# Binding to the ribosomal silencing factor RsfS

The target is the ribosomal silencing factor RsfS from Spirochaetota.

Target sequence: MAEKKLTKIEKQEIIKDACELAKLLDSKKGIDLVLLDVEKLTPIADVFLIVSSESFTHSKALEDYSMNLLEEKGYKRMNKANIFPENPWILLDYGPIIIHIFMKEARDYYELHKLWYDAEKIEF

Starting minibinder sequence: SFSAREILYDYQVAASIIPYAKNLSKEEAKEALKIVNEYLKKYSSPYIRPILEEAKKKLEERLAQ

Modelled complex:
């Protein structure tokens, strides 16, 4: 069951952590990085981080950076790693923060299937 | 009756197959097609079925090669 109970202060902490992650992945050359406030659009998360990579190896590096930062801050991963060794879409579900890492070649395809057209962008 | 999180995960699996299907071995494509067919039995929503049908189409094209 996906349920969250957030105070205004807890929401601010999640956004701060997501912004810190966004800055980290940008410094690691993540492409077209976007933070979306999805709280009003879905019950499963507060923030989506969407980023593209140059290669499968780059995607794996961005995944590792994301896991390290969020787990150090106390977030726990809710989804299991997918079995595809070279996945064009890596999804990391950390509860209030969900990270989507796309191979850049695949990102345009998945934008045709965008799920959250009306989400507010968060500046970082 | 399916949670939003479960739908997201199944959507992500099906969507990931589409650009990658032609790189799968025939054995891998058969296994992926089983998964997609199970999702087609599971979901009737017009939201997810188009991505499932596209994944199925790409896998069938791969299997015909």
């Amino acid at each position: 069951m996906a349920e969250k109970k957030l105070t205004k202060i807890e929401k601010q902490e999640i956004i701060k952590d997501a912004c810190e992650l966004a800055k980290l992945l940008d410094s690691k050359k993540g492409i077209d990085l976007v933070l979306l406030d999805v709280e009003k659009l879905t019950p499963i998360a507060d923030v989506f981080l969407i980023v593209s990579s140059e290669s499968f190896t780059h995607s794996k590096a961005l995944e590792d950076y994301s896991m390290n930062l969020l787990e150090e801050k106390g977030y726990k991963r809710m989804n299991k790693a997918n079995i595809f060794p070279e996945n064009p879409w890596i999804l990391l579900d950390y509860g209030p923060i969900i990270i989507h890492i796309f191979m850049k070649e695949a990102r345009d395809y998945y934008e045709l299937h965008k799920l959250w057209y009306d989400a507010e962008k968060i500046e970082f | 009756s399916f949670s939003a999180r479960e739908i997201l995960y199944d959507y992500q699996v099906a969507a990931s197959i589409i650009p990658y299907a032609k790189n799968l071995s025939k054995e891998e494509a058969k296994e992926a097609l089983k998964i997609v067919n199970e999702y087609l039995k599971k979901y009737s929503s017009p939201y997810i079925r188009p991505i499932l049908e596209e994944a199925k189409k790409k896998l069938e094209e791969r299997l015909a090669q």

All structures and binding effects described here are computational predictions, not experimental measurements.

## The first helix at the target's Ile44 and Leu91

The first round changes the binder's leucine 8 to valine, which is predicted to diminish binding. Leu8, in the first helix, rests against the target's Ile44 and Leu91. The variant cannot be placed with confidence, so its contacts are unknown, but the shorter valine may fail to reach this hydrophobic surface. The starting sequence remains the working design.

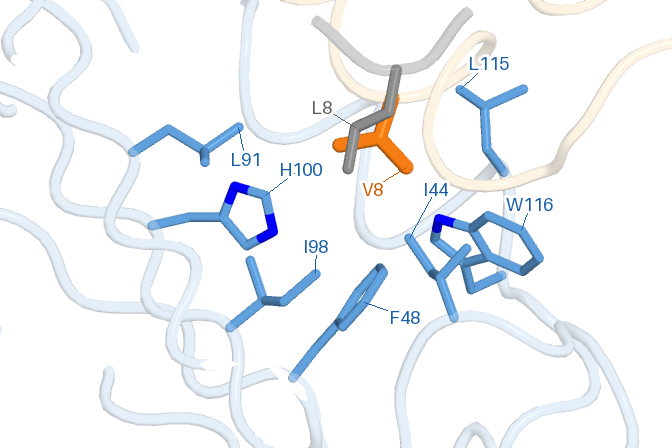
Leucine 8 to valine near the target's Ile44 and Leu91, with the old side chain in gray, the new one in orange and target residues in blue. The close-ups each come from a single predicted structure, whose polar contacts are dashed; a bond that most other predictions lack is treated as absent in the text.

Round 2, arginine 5 to leucine with tyrosine 47 to leucine, comes out behind in the prediction and is dropped. Arg5 forms a salt bridge with the target's Asp93, hydrogen-bonds to the backbone of Ile44 and lies against Ile44 and Met78. Leucine keeps only the packing on Ile44, and the binder's Gln12 and Ala15 also lose hydrogen bonds. Loop position 47 has no lasting target contact in either form, making arginine's loss the likelier cause.

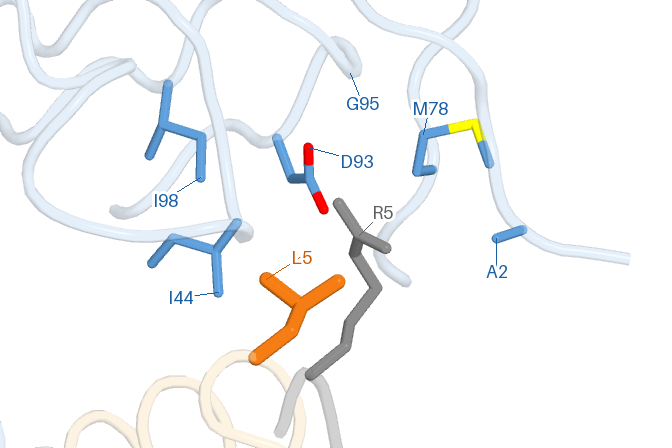
Arginine 5 to leucine, with the target's Ile44, Met78 and Asp93.

Round 3 combines leucine 8 to phenylalanine, tyrosine 9 to lysine and isoleucine 51 to valine, and is strongly disfavored by the calculation. No reliable bound arrangement emerges. The edits disturb Leu8's packing and remove a tyrosine that covers the target's Asn79 and Leu91 and hydrogen-bonds to Asp93. Ile51, in the third helix, has no steady target contact. The effects cannot be separated, and none of the edits is kept.

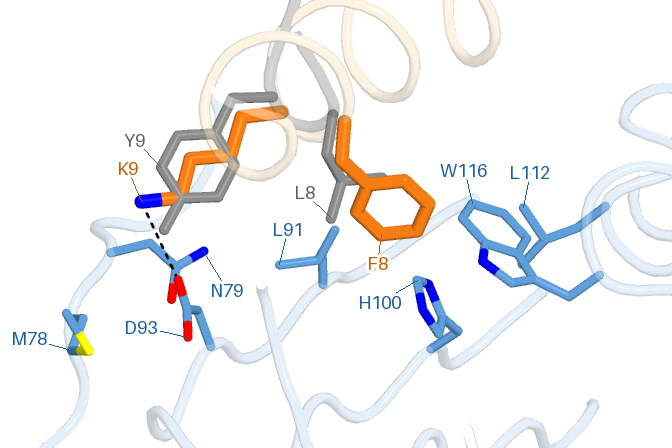
Leucine 8 to phenylalanine and tyrosine 9 to lysine, near the target's Asn79, Leu91 and Asp93.

## The surface around the target's Trp89

In round 4, glutamine 12 to asparagine and serine 16 to asparagine together improve predicted binding, and both enter the working design. Asn12 preserves glutamine's hydrogen bonds to the target's Asn82 and Trp89 backbone, and its packing on Trp89 and Leu91. Position 16 trades hydrogen bonds with the target's Asn87 and Tyr110 for one to the Trp89 backbone, and now nestles against Asn87, Pro88 and Trp89. A short amide plausibly suits this exposed strand edge, although neither edit is tested alone.

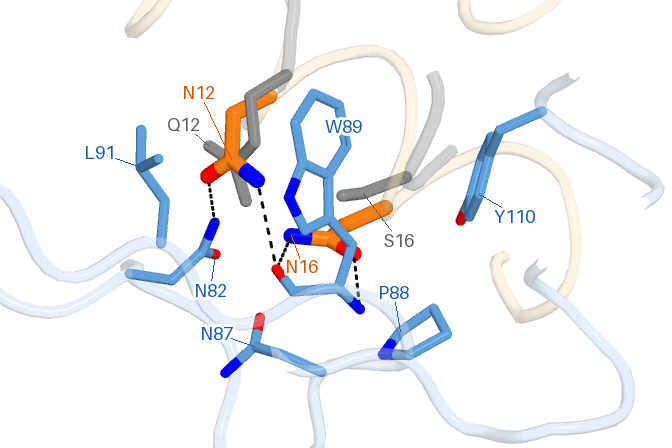
Serine 16 to asparagine and glutamine 12 to asparagine, with the target's Asn82, Asn87, Pro88 and Trp89.

Changing asparagine 16 to phenylalanine in round 5 is expected to give a much weaker binder. The ring meets the target's Phe84 and Pro88 but cannot supply the hydrogen bond to Trp89, and the binder's Ile17 loses its hold on Phe84. Hydrophobic bulk appears a poor substitute for the polar contact, so Asn16 stays.

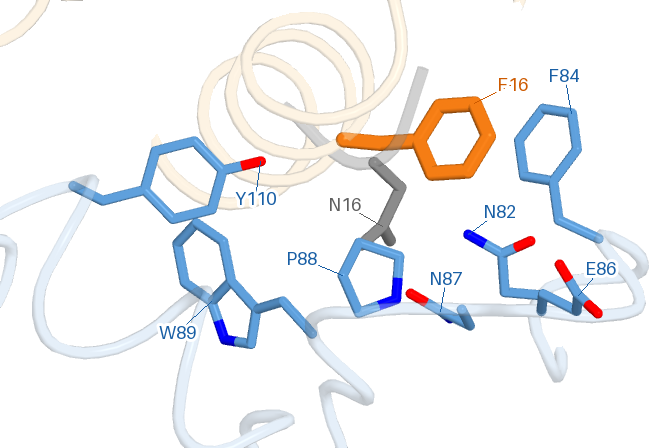
Asparagine 16 to phenylalanine, with the target's Phe84, Pro88 and Trp89.

Round 6, alanine 15 to glutamate, falls far behind in the prediction and is discarded. Glutamate retains alanine's packing on the target's Trp89 and Tyr110 and its backbone hydrogen bond to Tyr110. The binder's Asn16 gains a hydrogen bond to the target's Asn87 but stops packing on Trp89. These shifts hardly explain so large a loss; partly burying a charge between aromatic rings may be the cost.

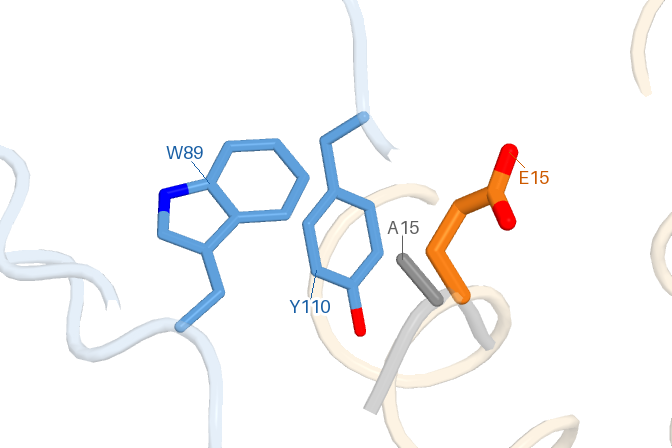
Alanine 15 to glutamate beside the target's Trp89 and Tyr110.

Proline 19 to leucine, in round 7, is predicted to boost binding and joins the working design. Proline only grazes the target's Pro88 and Tyr110, whereas leucine packs against both and against Tyr109. New hydrogen bonds also link the binder's Tyr20 to the target's Glu86, and the binder's Glu54 to the target's Tyr109. Leucine probably fills the space better, and removing a proline may steady the first helix.

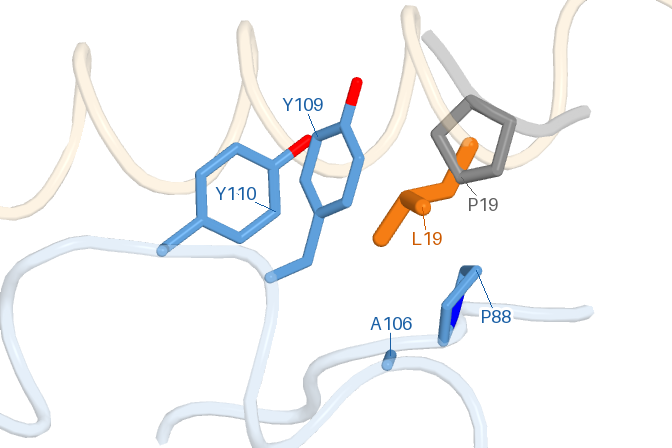
Proline 19 to leucine among the target's Pro88, Tyr109 and Tyr110.

## Contacts along the length of the first helix

Round 8 pairs alanine 4 to phenylalanine with tyrosine 9 to leucine, and predicted binding is sharply reduced. Phe4 spreads over the target's Thr42, Pro43 and Ile44, which alanine scarcely reaches. Leu9 still meets the target's Asn79 and Leu91 but loses both packing and the hydrogen bond at Asp93. The missing tyrosine hydroxyl is a plausible cause, though Phe4 may contribute. Neither edit is retained.

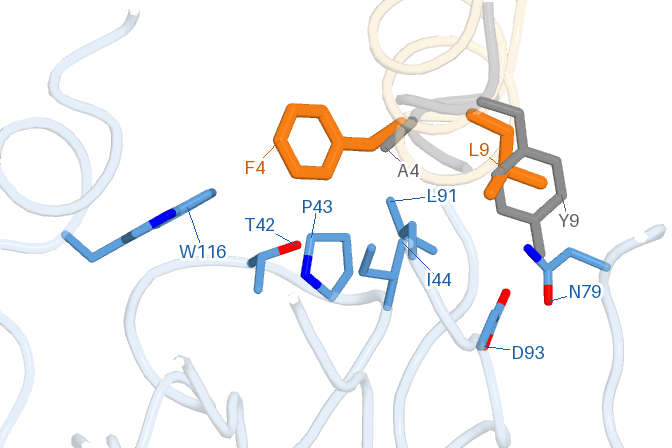
Tyrosine 9 to leucine and alanine 4 to phenylalanine, with the target's Pro43, Ile44, Leu91 and Asp93.

The calculation strongly disfavors round 9, asparagine 16 to glutamine with leucine 24 to arginine, and both are set aside. The longer amide hydrogen-bonds to the target's Asn87 and loses Trp89 altogether. Loop residue Arg24 only brushes the target's Phe84, where leucine packs, and the binder's Tyr20 lets go of the target's Glu86. The result is consistent with a preference for asparagine's length, without isolating it.

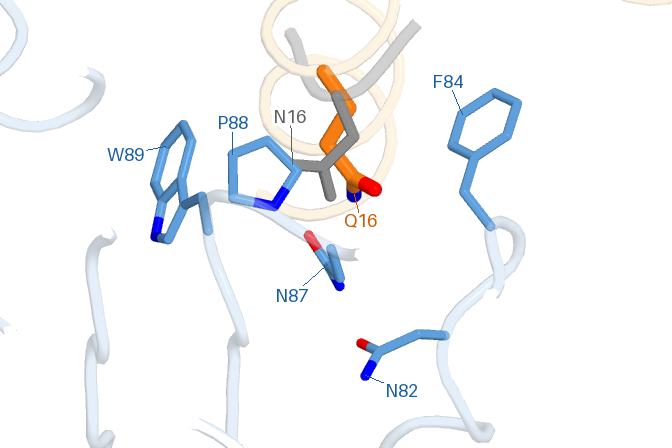
Asparagine 16 to glutamine, with the target's Phe84, Asn87, Pro88 and Trp89.

Round 10 makes three edits, alanine 4 to isoleucine, alanine 15 to valine and tyrosine 20 to isoleucine, and is expected to yield a stronger binder. Ile4 settles onto the target's Pro43 and Ile44. Val15 keeps the target's Trp89 and exchanges Tyr110, including the backbone hydrogen bond, for Tyr109. Ile20 holds the target's Phe84 and Pro88 while giving up Phe56 and Glu86. Compact hydrophobic side chains may fit well enough to offset the lost hydrogen bonds. The credit belongs to the set, which passes into the working design.

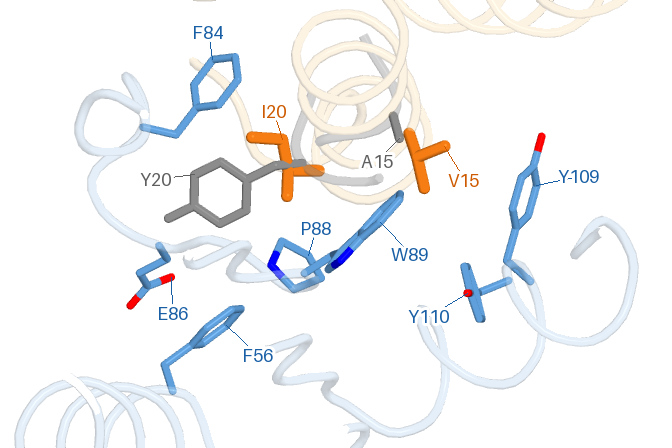
Tyrosine 20 to isoleucine and alanine 15 to valine, with the target's Phe84, Pro88, Trp89 and Tyr109.

With isoleucine 4 to glutamate in round 11, predicted binding is essentially unchanged. Glutamate stays against the target's Ile44 and replaces the Pro43 contact with a hydrogen bond to Thr42. This edge of the interface seems to accept either chemistry, and the working design keeps Ile4.

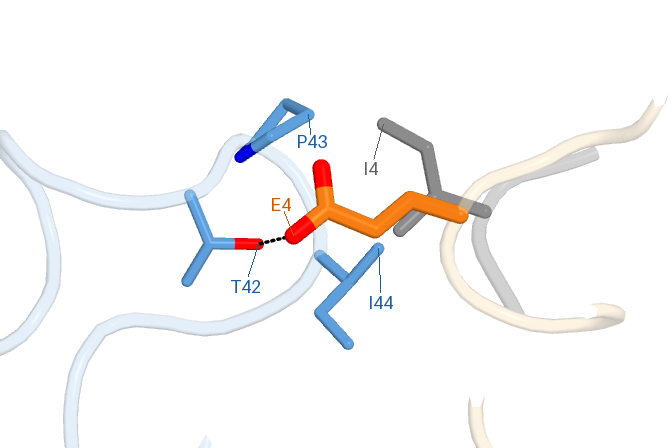
Isoleucine 4 to glutamate beside the target's Thr42, Pro43 and Ile44.

Round 12, lysine 22 to glutamate, comes out about level in the prediction and is not adopted. Neither side chain engages the target steadily, which probably explains why reversing the charge matters so little.

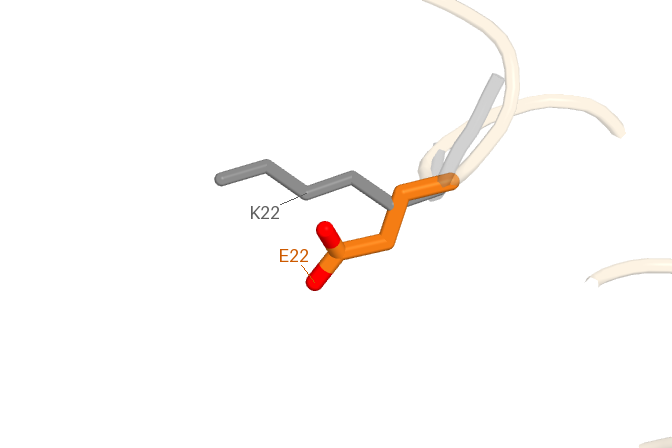
Lysine 22 to glutamate, with no target residue close enough to be drawn.

Round 13 brings isoleucine 18 to methionine, leucine 19 to proline and isoleucine 35 to methionine, which together are predicted to diminish binding greatly. Position 18 moves from the target's Tyr109 to Tyr110. Position 19 keeps the target's Pro88 but exchanges Ala106, which leucine now reaches, for Tyr110. Position 35, in the second helix, barely meets the target either way. Proline's return is the natural suspect given round 7, although the methionines may share the blame. All are rejected.

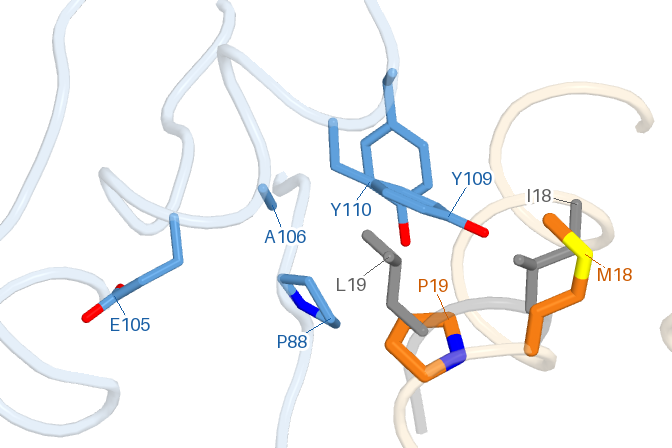
Leucine 19 to proline and isoleucine 18 to methionine, with the target's Pro88, Ala106, Tyr109 and Tyr110.

The calculation is largely indifferent to round 14, phenylalanine 2 to tyrosine with isoleucine 4 to glutamate. Position 2, ahead of the first helix, makes no lasting target contact, and Glu4 again hydrogen-bonds to the target's Thr42 while resting on Ile44. The working design stands.

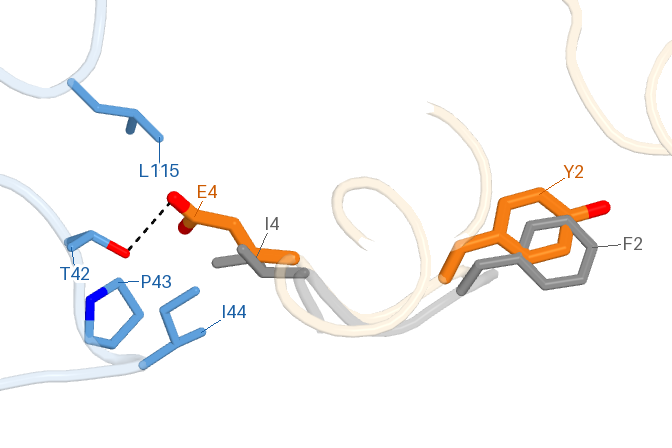
Isoleucine 4 to glutamate and phenylalanine 2 to tyrosine, with the target's Thr42, Pro43 and Ile44.

## The anchor at the target's Asp93 and the binder's periphery

In round 15, arginine 5 to lysine, tyrosine 9 to leucine and isoleucine 17 to leucine come out far behind in the prediction and are abandoned. Lysine preserves the salt bridge to the target's Asp93 and the bond to the Ile44 backbone, but loses Met78 and the hydrogen bond that arginine now makes to the Gly95 backbone. Leu9 again forfeits Asp93. Leu17 stays on the target's Phe84, though the binder's Ile20 slips off it. A thinner hydrogen-bond network around Asp93 may explain the loss, but no single edit can be blamed.

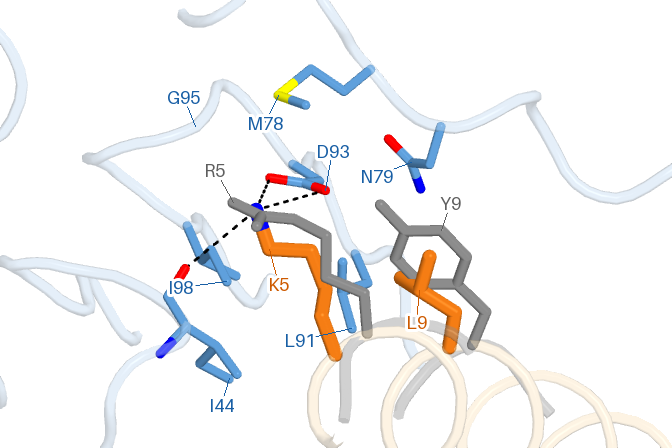
Arginine 5 to lysine and tyrosine 9 to leucine, with the target's Ile44, Met78, Asp93 and Gly95.

Round 16, tyrosine 39 to alanine, leaves predicted binding much the same. This second-helix position has no steady target contact before or after, so its ring appears dispensable for the interface. The edit is not carried forward.

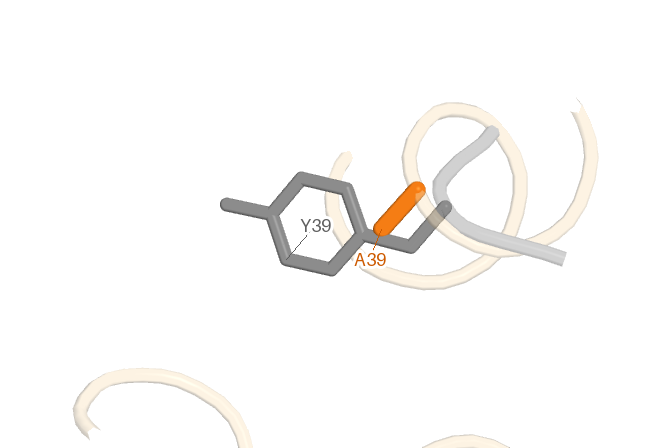
Tyrosine 39 to alanine, with no target residue within drawing range.

Leucine 8 to phenylalanine with asparagine 12 to arginine, in round 17, is expected to make a far weaker binder, and the pair is dropped. Leu8 now lies on the target's Trp89 and Leu91, whereas Phe8 leaves Trp89 and reaches Ile44, Phe48 and His100. Arg12 keeps asparagine's contacts and adds a hydrogen bond to the target's Asn82. The binder shifts on the target, suggesting that one or both larger side chains push it out of register despite the added contacts.

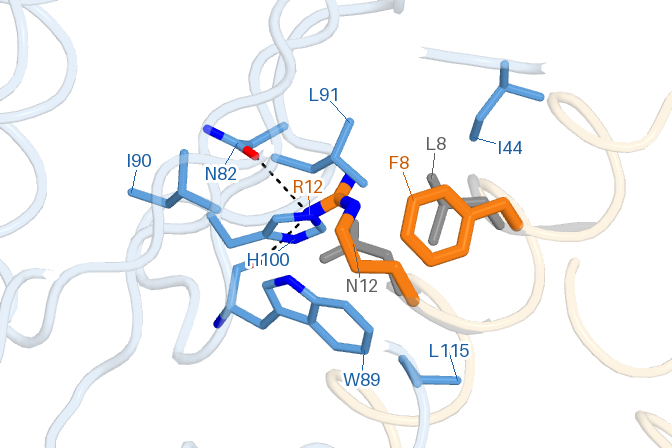
Leucine 8 to phenylalanine and asparagine 12 to arginine, with the target's Ile44, Asn82, Trp89, Leu91 and His100.

Round 18, valine 13 to aspartate with tyrosine 47 to glutamate, is neither favored nor disfavored, and the working design is unaltered. Asp13 just skims the target's Asn82, while position 47 still lacks steady contact. Both charges probably remain exposed to solvent.

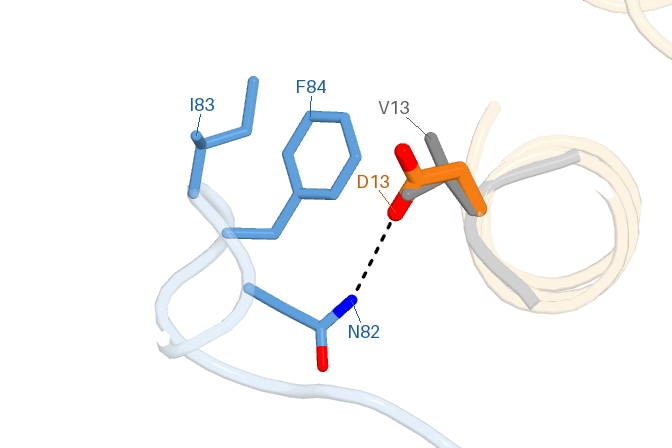
Valine 13 to aspartate near the target's Asn82, Ile83 and Phe84.

Arginine 5 to glutamate, in round 19, greatly reduces predicted binding and is not kept. The salt bridge to the target's Asp93, the bonds to the Ile44 and Gly95 backbones and the packing on Met78 all vanish. Only a glancing contact with Ile44 remains, and the binder moves. Glutamate probably repels Asp93, and it cannot replace arginine's hydrogen-bond donors.

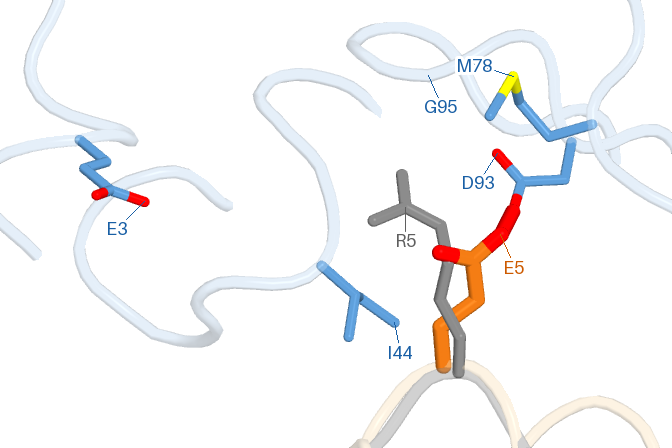
Arginine 5 to glutamate, with the target's Ile44, Met78, Asp93 and Gly95.

## What the RsfS surface favors

The best design is the one reached in round 10, carrying Ile4, Asn12, Val15, Asn16, Leu19 and Ile20. It comes out far ahead of the start in the prediction, with a confidently modelled interface.

Final sequence: SFSIREILYDYNVAVNIILIAKNLSKEEAKEALKIVNEYLKKYSSPYIRPILEEAKKKLEERLAQ

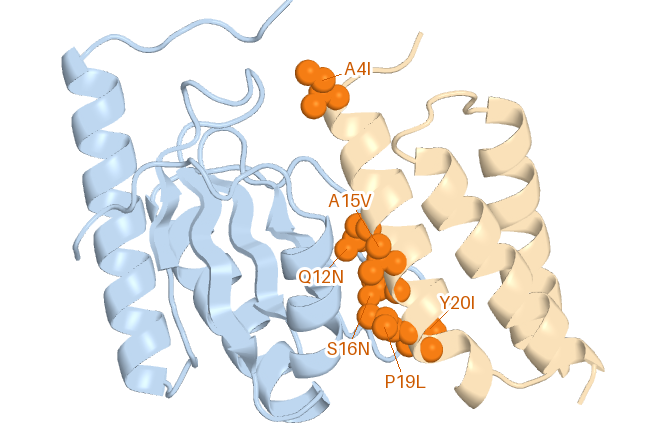
The final complex, with the target in pale blue, the binder in pale orange and side chains that differ from the start as orange spheres.

The predictions favor a binder whose first helix carries most of the interface, with support from its Ala32 on the target's Phe84 and its Ile51 and Glu54 on the target's Tyr109. At one end, they favor arginine at position 5, which pairs with the target's Asp93 and donates hydrogen bonds to nearby backbone. Tyrosine at 9 also engages Asp93, although its replacements are tested only alongside other edits. Leucine appears the best size tried at 8, against the target's Trp89 and Leu91.

In the middle, the calculation favors short amides at binder positions 12 and 16, bonded to the target's Trp89 backbone, and a small nonpolar residue at 15. Further along, it favors leucine at 19 and accommodates isoleucines at 17, 18 and 20, covering the target's Phe84, Pro88, Ala106 and Tyr109. Binder positions 2, 4, 13, 22, 39 and 47 tolerate the substitutions seen in the neutral rounds.

The predictions argue against glutamate at 5 or 15, valine at 8, phenylalanine at 16 and proline at 19, and less directly against extra bulk at 8 and 12. Added contacts alone do not ensure better predicted binding: this surface appears to reward side chains that fit closely while leaving the hydrogen bonds to its Asp93 and Trp89 intact.